The target is the PRC barrel domain of ribosome maturation factor RimM from Chromobacterium violaceum.

Target sequence: DGEYYWADLIGLSVVNQQGETLGKVDSLLETGANDVLVVKGGDGQQRLIPFVDQYVLEVVPAEGRILVDWGLDY

Starting minibinder sequence: SSEELIRELIESLINMAINQAEKVREKGKDPSLVERALREFLEEITRVLREHPDDIELIVEVIVKHQFRIMKAYKEAMQ

Co-folded model of the target and the binder:
């Protein structure tokens, strides 16, 4: 991602297209293929969401959120 | 630390799979696909941690791969 520094992503609220809050960005992990968002939810789950356009639909720092295509049950 | 984060990620994925298998049972359906996917994760992640303990990128790639495999198993079991 060339548009945002990691520090700018930490703490953003991660919301899916159904309006469900999955948690907040806790950190990013580098892999050989893609960076991955570590999303820490209040339900006790941590989720790994690849930081790619397929799953990360919009990054809206002004609103404190990231819109993702990801399910709450995952 | 990287070790703490990896442990938390592994525990979270195990808990997710267990919860998904329970939801499948609650619907009266067969959780075998989810349970097998979890077993495969445990086998591979245990081996990778033993053989490549310092290769954080590989460990994370394995966790992400199995997260998707367990998700697919759950969707299929609930069909």
């Amino acid at each position: 991602d060339g548009e945002y520094y990691w520090a700018d992503l930490i703490g953003l609220s991660v919301v899916n297209q159904q309006g469900e809050t999955l948690g907040k960005v806790d950190s990013l992990l580098e892999t050989g293929a893609n960076d991955v968002l570590v999303v820490k939810g209040g339900d006790g789950q941590q989720r790994l969401i690849p930081f790619v356009d397929q799953y990360v639909l919009e990054v809206v720092p002004a609103e404190g959120r990231i819109l993702v295509d990801w399910g709450l049950d995952y | 630390s990287s070790e703490e984060l990896i442990r938390e990620l592994i525990e979270s994925l195990i808990n997710m799979a267990i919860n998904q298998a329970e939801k499948v049972r609650e619907k009266g359906k067969d959780p075998s696909l989810v349970e097998r996917a979890l077993r495969e994760f445990l086998e591979e992640i245990t081996r990778v941690l033993r053989e490549h303990p310092d290769d954080i990128e590989l460990i994370v790639e394995v966790i992400v791969k199995h997260q998707f495999r367990i998700m697919k198993a759950y969707k299929e079991a609930m069909q």

All structures and binding effects described here are predicted by computation rather than measured in a laboratory.

Q: Would the L5→M variant be a stronger or a weaker candidate for binding the target?

A: Stronger, the prediction suggests. In the binder's first helix, methionine rests against target L29 just as leucine does. Its flexibility may let other residues settle differently: binder S12 and Y74 gain hydrogen bonds to target Q45 and D73, respectively, while binder K75 loses its bond to target Y74. This variant becomes the baseline, the best design so far, on which further mutations are made.

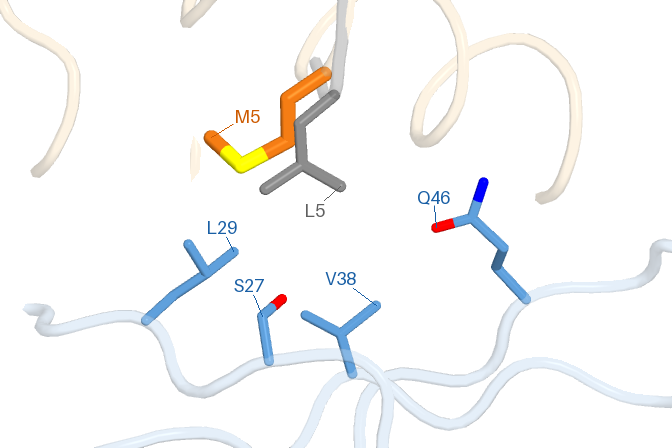
L5→M beside target S27, L29, V38 and Q46, with the old side chain gray, the new one orange and target residues blue. These views use one predicted model apiece and draw its polar contacts as dashes; only those that persist from model to model count as bonds in the text.

Q: Are K23→F and Y74→R together likely to hurt the interaction?

A: Yes, they are predicted to hurt it badly. In the baseline, binder K23 forms a salt bridge with target D73, while binder Y74, in the third helix, touches target D73 and Y74. The variant cannot be placed reliably on the target, so its contacts are unknown and neither mutation can be blamed alone.

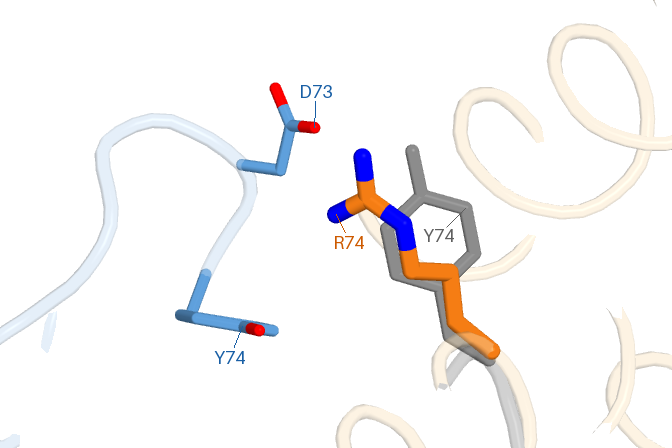
Y74→R near target D73 and Y74, with the variant laid onto the baseline's pose.

Q: Is I63→L a gain-of-affinity mutation?

A: No, predicted affinity is about unchanged. Isoleucine in the third helix sits against target L48, which leucine only grazes. Binder E8 and Y74 lose hydrogen bonds with little apparent cost, and the baseline stays.

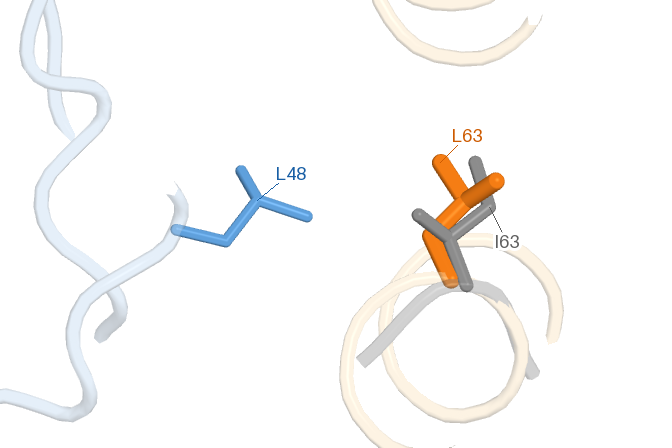
I63→L next to target L48.

Q: Compared with the baseline, does the version with M16→L and F68→D bind better?

A: No, computed binding declines sharply. Binder M16 normally lies against target Y74, and binder F68 against target P50, Y55 and W70. No dependable binding arrangement emerges for the variant. Putting a charged aspartate among those rings is a plausible cause, though M16→L may contribute.

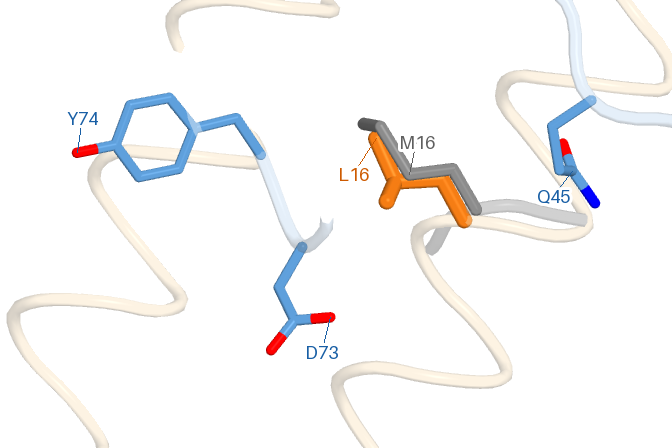
M16→L with target Q45, D73 and Y74.

Q: Would E57→P disrupt binding to the target?

A: No, modelled binding looks undisturbed. This position lies near the start of the third helix, where proline is often tolerated, and both residues contact target T31. Binder K75 regains its hydrogen bond to target Y74 as binder E8 loses its bond to target Q46. The baseline is unchanged.

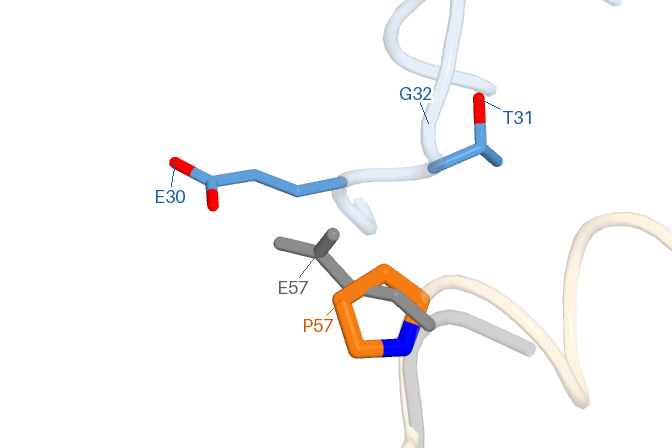
E57→P alongside target E30, T31 and G32.

Q: Would a variant with K23→E and F68→M be a stronger or a weaker candidate?

A: Far weaker, by prediction, with no trustworthy bound structure. Glutamate puts a negative charge where lysine pairs with target D73, which could cause repulsion. Methionine stays hydrophobic but lacks the flat ring that meets target P50, Y55 and W70. Either mutation, or both, could be responsible.

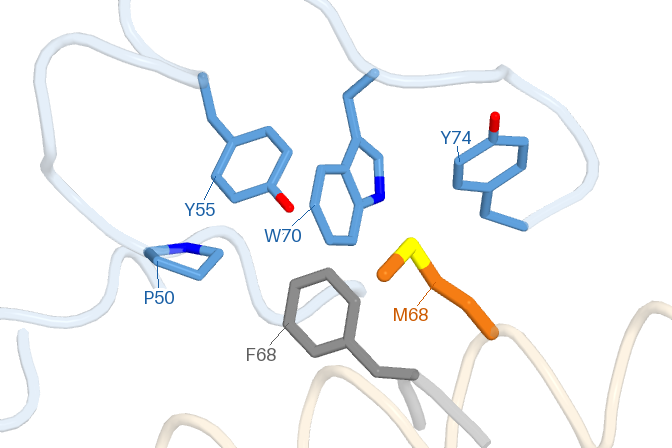
F68→M among target P50, Y55, W70 and Y74.

Q: Is combining E57→P with I63→L likely to hurt the interaction?

A: No, it is expected to help greatly, although each mutation alone is about neutral. Binder P57 keeps the contact with target T31, and binder L63 only brushes target L48. Elsewhere, binder Q67 reaches target W70 and binder S12 gains a hydrogen bond to target Q45, while binder E8, Q20 and Y74 lose hydrogen bonds. These contacts do not readily explain so large a gain. Both mutations join the baseline.

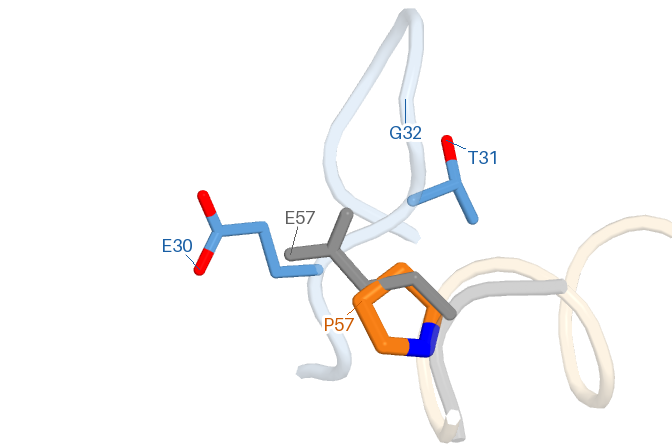
E57→P, from the paired variant, with target E30, T31 and G32.

Q: Do Q20→R and Q67→L together bring a gain in affinity?

A: Yes, predicted affinity improves greatly. In the first helix, Q20 hardly reaches target Y74, whereas arginine lies against it and forms both a salt bridge with target D73 and a hydrogen bond to that residue's backbone. In the third helix, L67 gives up glutamine's hydrogen bond to the target L48 backbone but nestles against target V36, L48 and P50.

A positive charge beside an acid and a nonpolar side chain on a nonpolar patch both seem well matched. The whole binder also shifts, however, and the credit cannot be divided. Both mutations are carried forward.

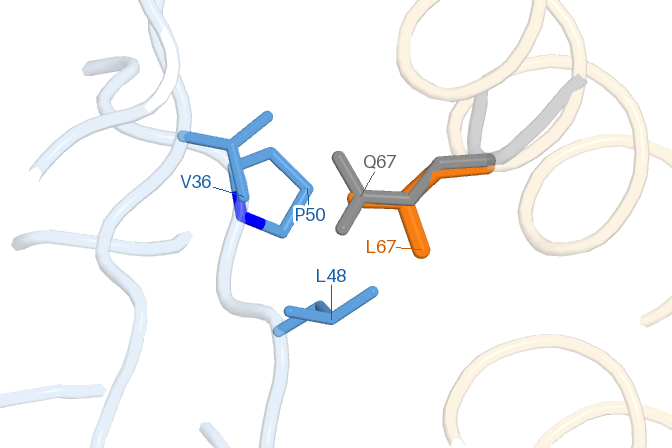
Q67→L with target V36, L48 and P50, the old binder laid onto the new pose.

Q: Does the K23→S version improve on the baseline's binding?

A: No, computed binding is on a par, and the baseline keeps K23. The short serine loses the salt bridge to target D73 and makes no lasting contact. That bridge may be dispensable because binder R20 now engages the same aspartate.

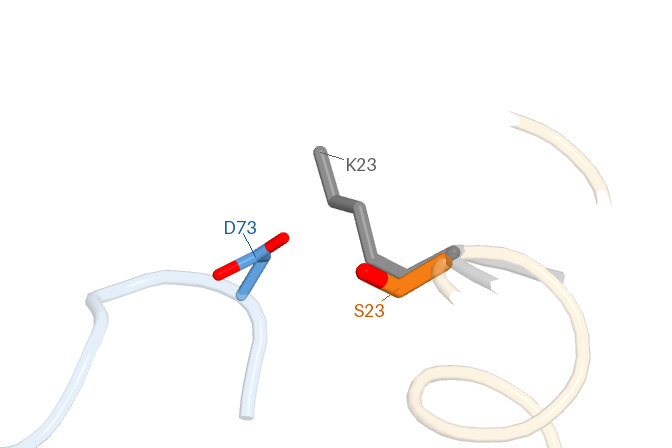
K23→S near target D73.

Q: Would F68→W disrupt binding?

A: Yes, severely, according to the prediction. In the shifted baseline, binder F68 fits against target N34, P50 and V52, whereas the tryptophan variant finds no convincing placement. The larger ring system probably does not fit, suggesting that being aromatic is not enough here.

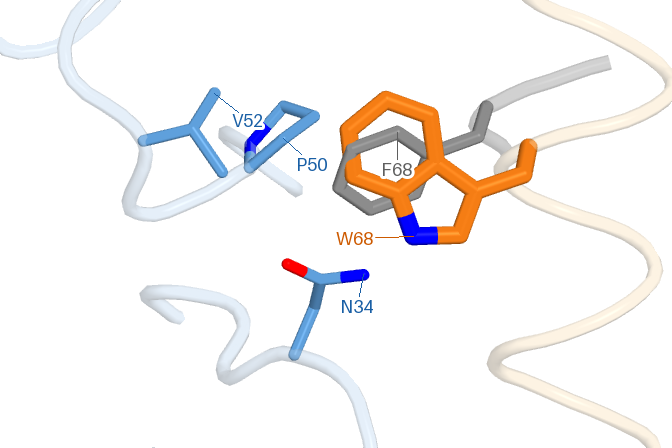
F68→W beside target N34, P50 and V52.

Q: Would M71→K with K75→L make a stronger or a weaker candidate?

A: A much weaker one is predicted. Both sit in the third helix, where M71 contacts target Y55, W70 and Y74, and K75 merely skims target Q54 and Y55. The variant's contacts cannot be established. Burying a charge in that aromatic cluster seems the likelier problem, but the mutations are not tested separately.

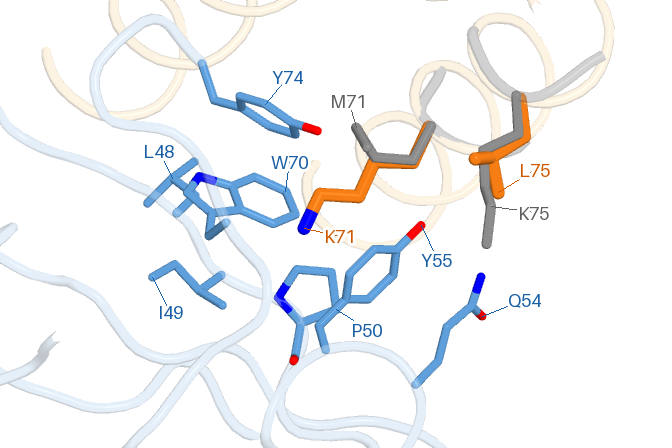
M71→K and K75→L laid onto the baseline's pose, with target residues including Q54, Y55, W70 and Y74.

Q: Is M71→W likely to hurt the interaction?

A: Yes, the modelled interaction suffers greatly, leaving no reliable complex. Tryptophan is hydrophobic but bulky and rigid. The space among target Y55, W70 and Y74 appears to suit a side chain that, like methionine, is both slender and uncharged.

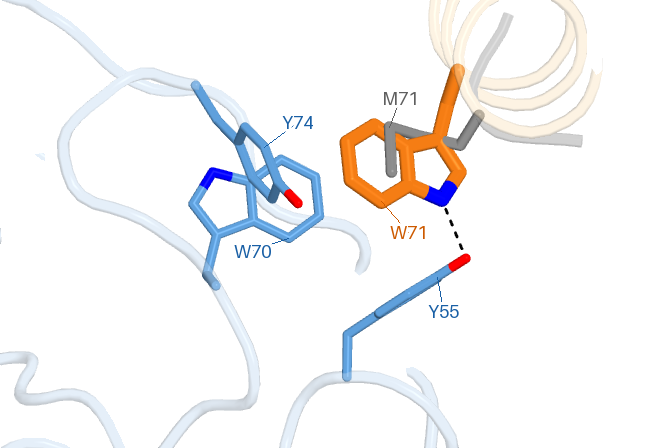
M71→W among target Y55, W70 and Y74.

Q: Is L67→R plus F68→D a gain-of-affinity combination?

A: No, it greatly reduces predicted affinity. These neighbouring binder residues cover target V36, L48, P50, N34 and V52, a mostly nonpolar surface. The variant has no credible bound position, perhaps because charged side chains would have to shed water there with little in return.

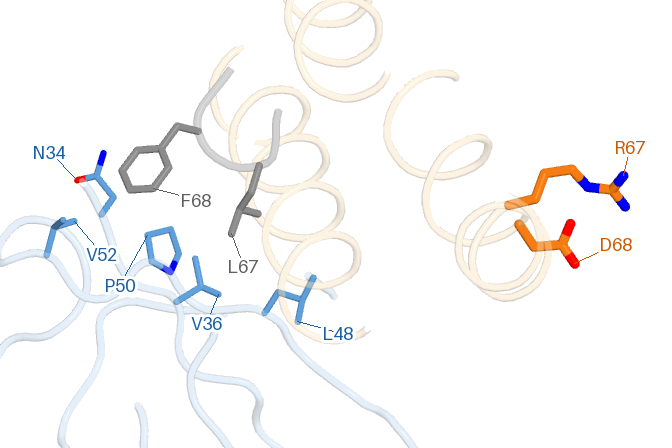
L67→R and F68→D laid onto the baseline's pose, with target N34, V36, L48, P50 and V52.

Q: Against the baseline, does the version with E8→D and K23→R show improved binding?

A: No, expected binding is about equal, and neither mutation is kept. In the first helix, the shorter D8 loses the salt bridge to target K40 but retains a backbone hydrogen bond to target Q46. Binder R23 only grazes target D73. Neither of the lost salt bridges seems essential.

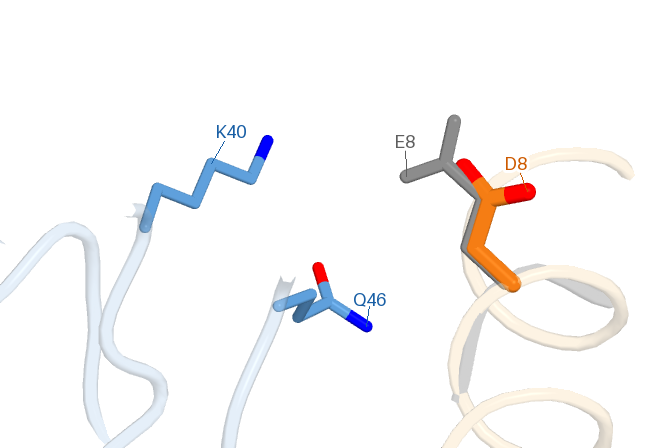
E8→D with target K40 and Q46.

Q: Would the binder mutation Y74→W disrupt binding?

A: Yes, predicted binding weakens. Tryptophan settles against target Y74, which the binder's tyrosine scarcely reaches, but binder R20 loses its close fit against target D73. The added contact may come at the expense of a more useful one.

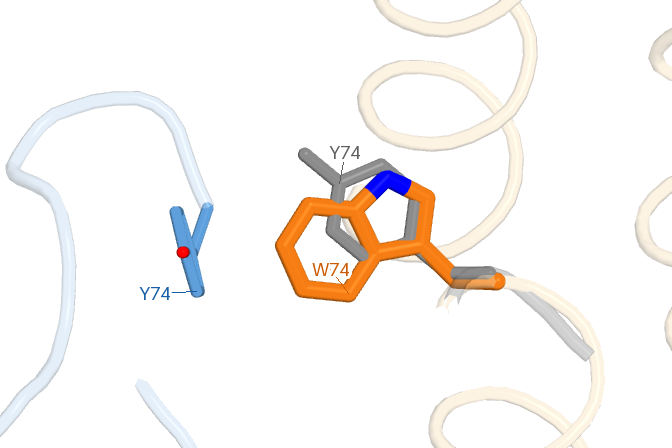
Binder Y74→W next to target Y74.

Q: Would the variant with R20→K and L67→F be a stronger or a weaker candidate?

A: Far weaker, as computed, and its placement is uncertain. Lysine keeps the charge but lacks arginine's broad hydrogen-bonding group, which may matter beside target D73 and Y74. Phenylalanine may crowd leucine's spot on target V36, L48 and P50. Their separate effects are unknown.

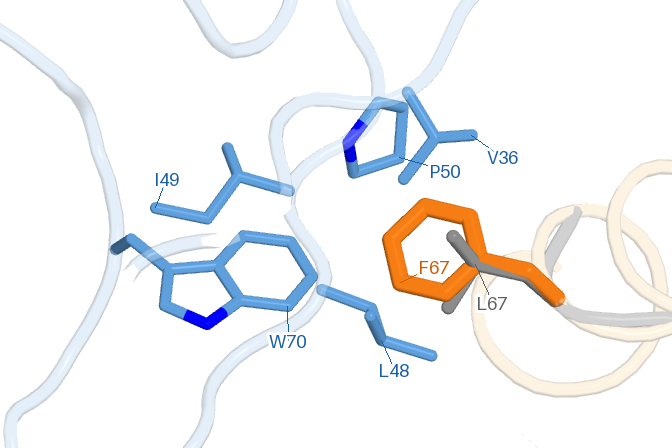
L67→F laid onto the baseline's pose, with target V36, L48, I49, P50 and W70.

Q: Are S12→A and R20→N likely to hurt the interaction?

A: Yes, a large loss is predicted, with no clear bound arrangement. In the first helix, S12 hydrogen-bonds to target Q46 and touches target L48, and alanine lacks its hydroxyl. Asparagine is short and neutral, so it cannot reproduce arginine's salt bridge to target D73. Either loss could matter.

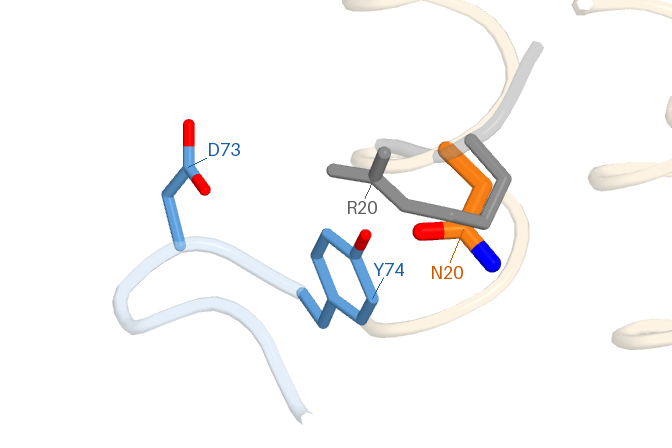
R20→N beside target D73 and Y74.

Q: Do E8→K and V60→L together raise affinity?

A: No, they reduce modelled affinity. Binder K8 loses the salt bridge to target K40 and hardly meets target Q46. In the third helix, L60 stays in only light contact with target L29 and T31. Since the variant containing E8→D tolerates losing that bridge, charge repulsion or the bulkier leucine seems a likelier cause.

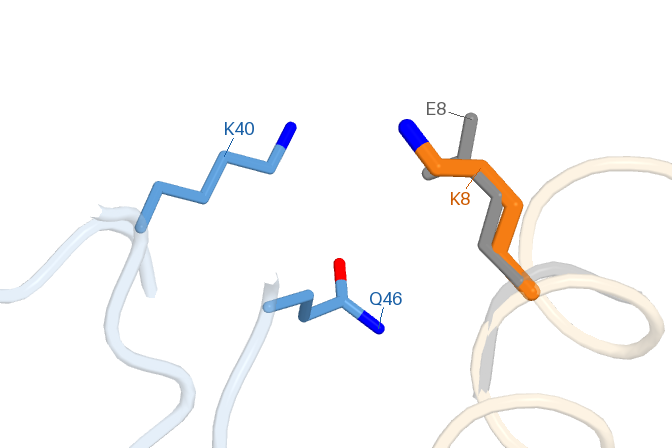
E8→K near target K40 and Q46.

Q: Which design ranks best overall?

A: The one carrying L5→M, Q20→R, E57→P, I63→L and Q67→L. It is predicted to bind far better than the start, with a confidently modelled interface.

Its sequence is: SSEEMIRELIESLINMAINRAEKVREKGKDPSLVERALREFLEEITRVLREHPDDIPLIVEVLVKHLFRIMKAYKEAMQ

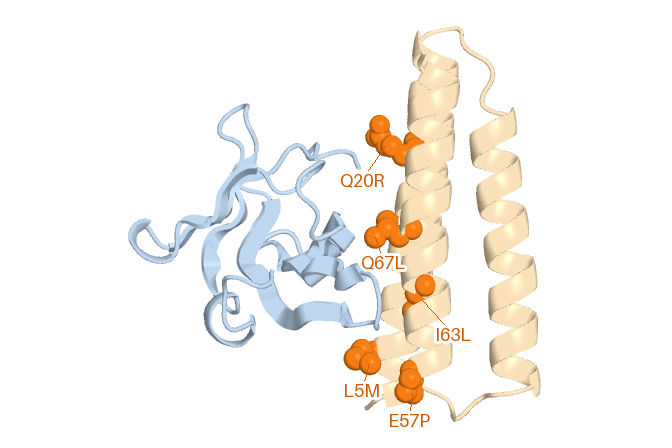
The final complex, with the target pale blue, the binder pale orange and side chains that differ from the start as orange spheres.

Q: What does this target want from a binder?

A: The predictions favor a closely fitted hydrophobic face on the third helix. Binder V64 covers target L29, T31, N34 and V36; binder L67 meets target V36, L48 and P50; binder F68 meets target N34, P50 and V52; and flexible binder M71 lies among target Y55, W70 and Y74. Binder P57 and L63 are favored as a pair, despite little direct contact.

On the first helix, the favored design uses R20 to engage target D73 and Y74, supported by binder M16 and N19. The small, polar S12 bonds to target Q46, and binder L9 rests on target L29. The salt bridges from binder E8 and K23 appear optional.

The predictions argue against tryptophan at binder positions 68, 71 and 74. They also caution against charges at 67, 68 or 71 and against replacing R20, although that evidence comes only from paired mutations.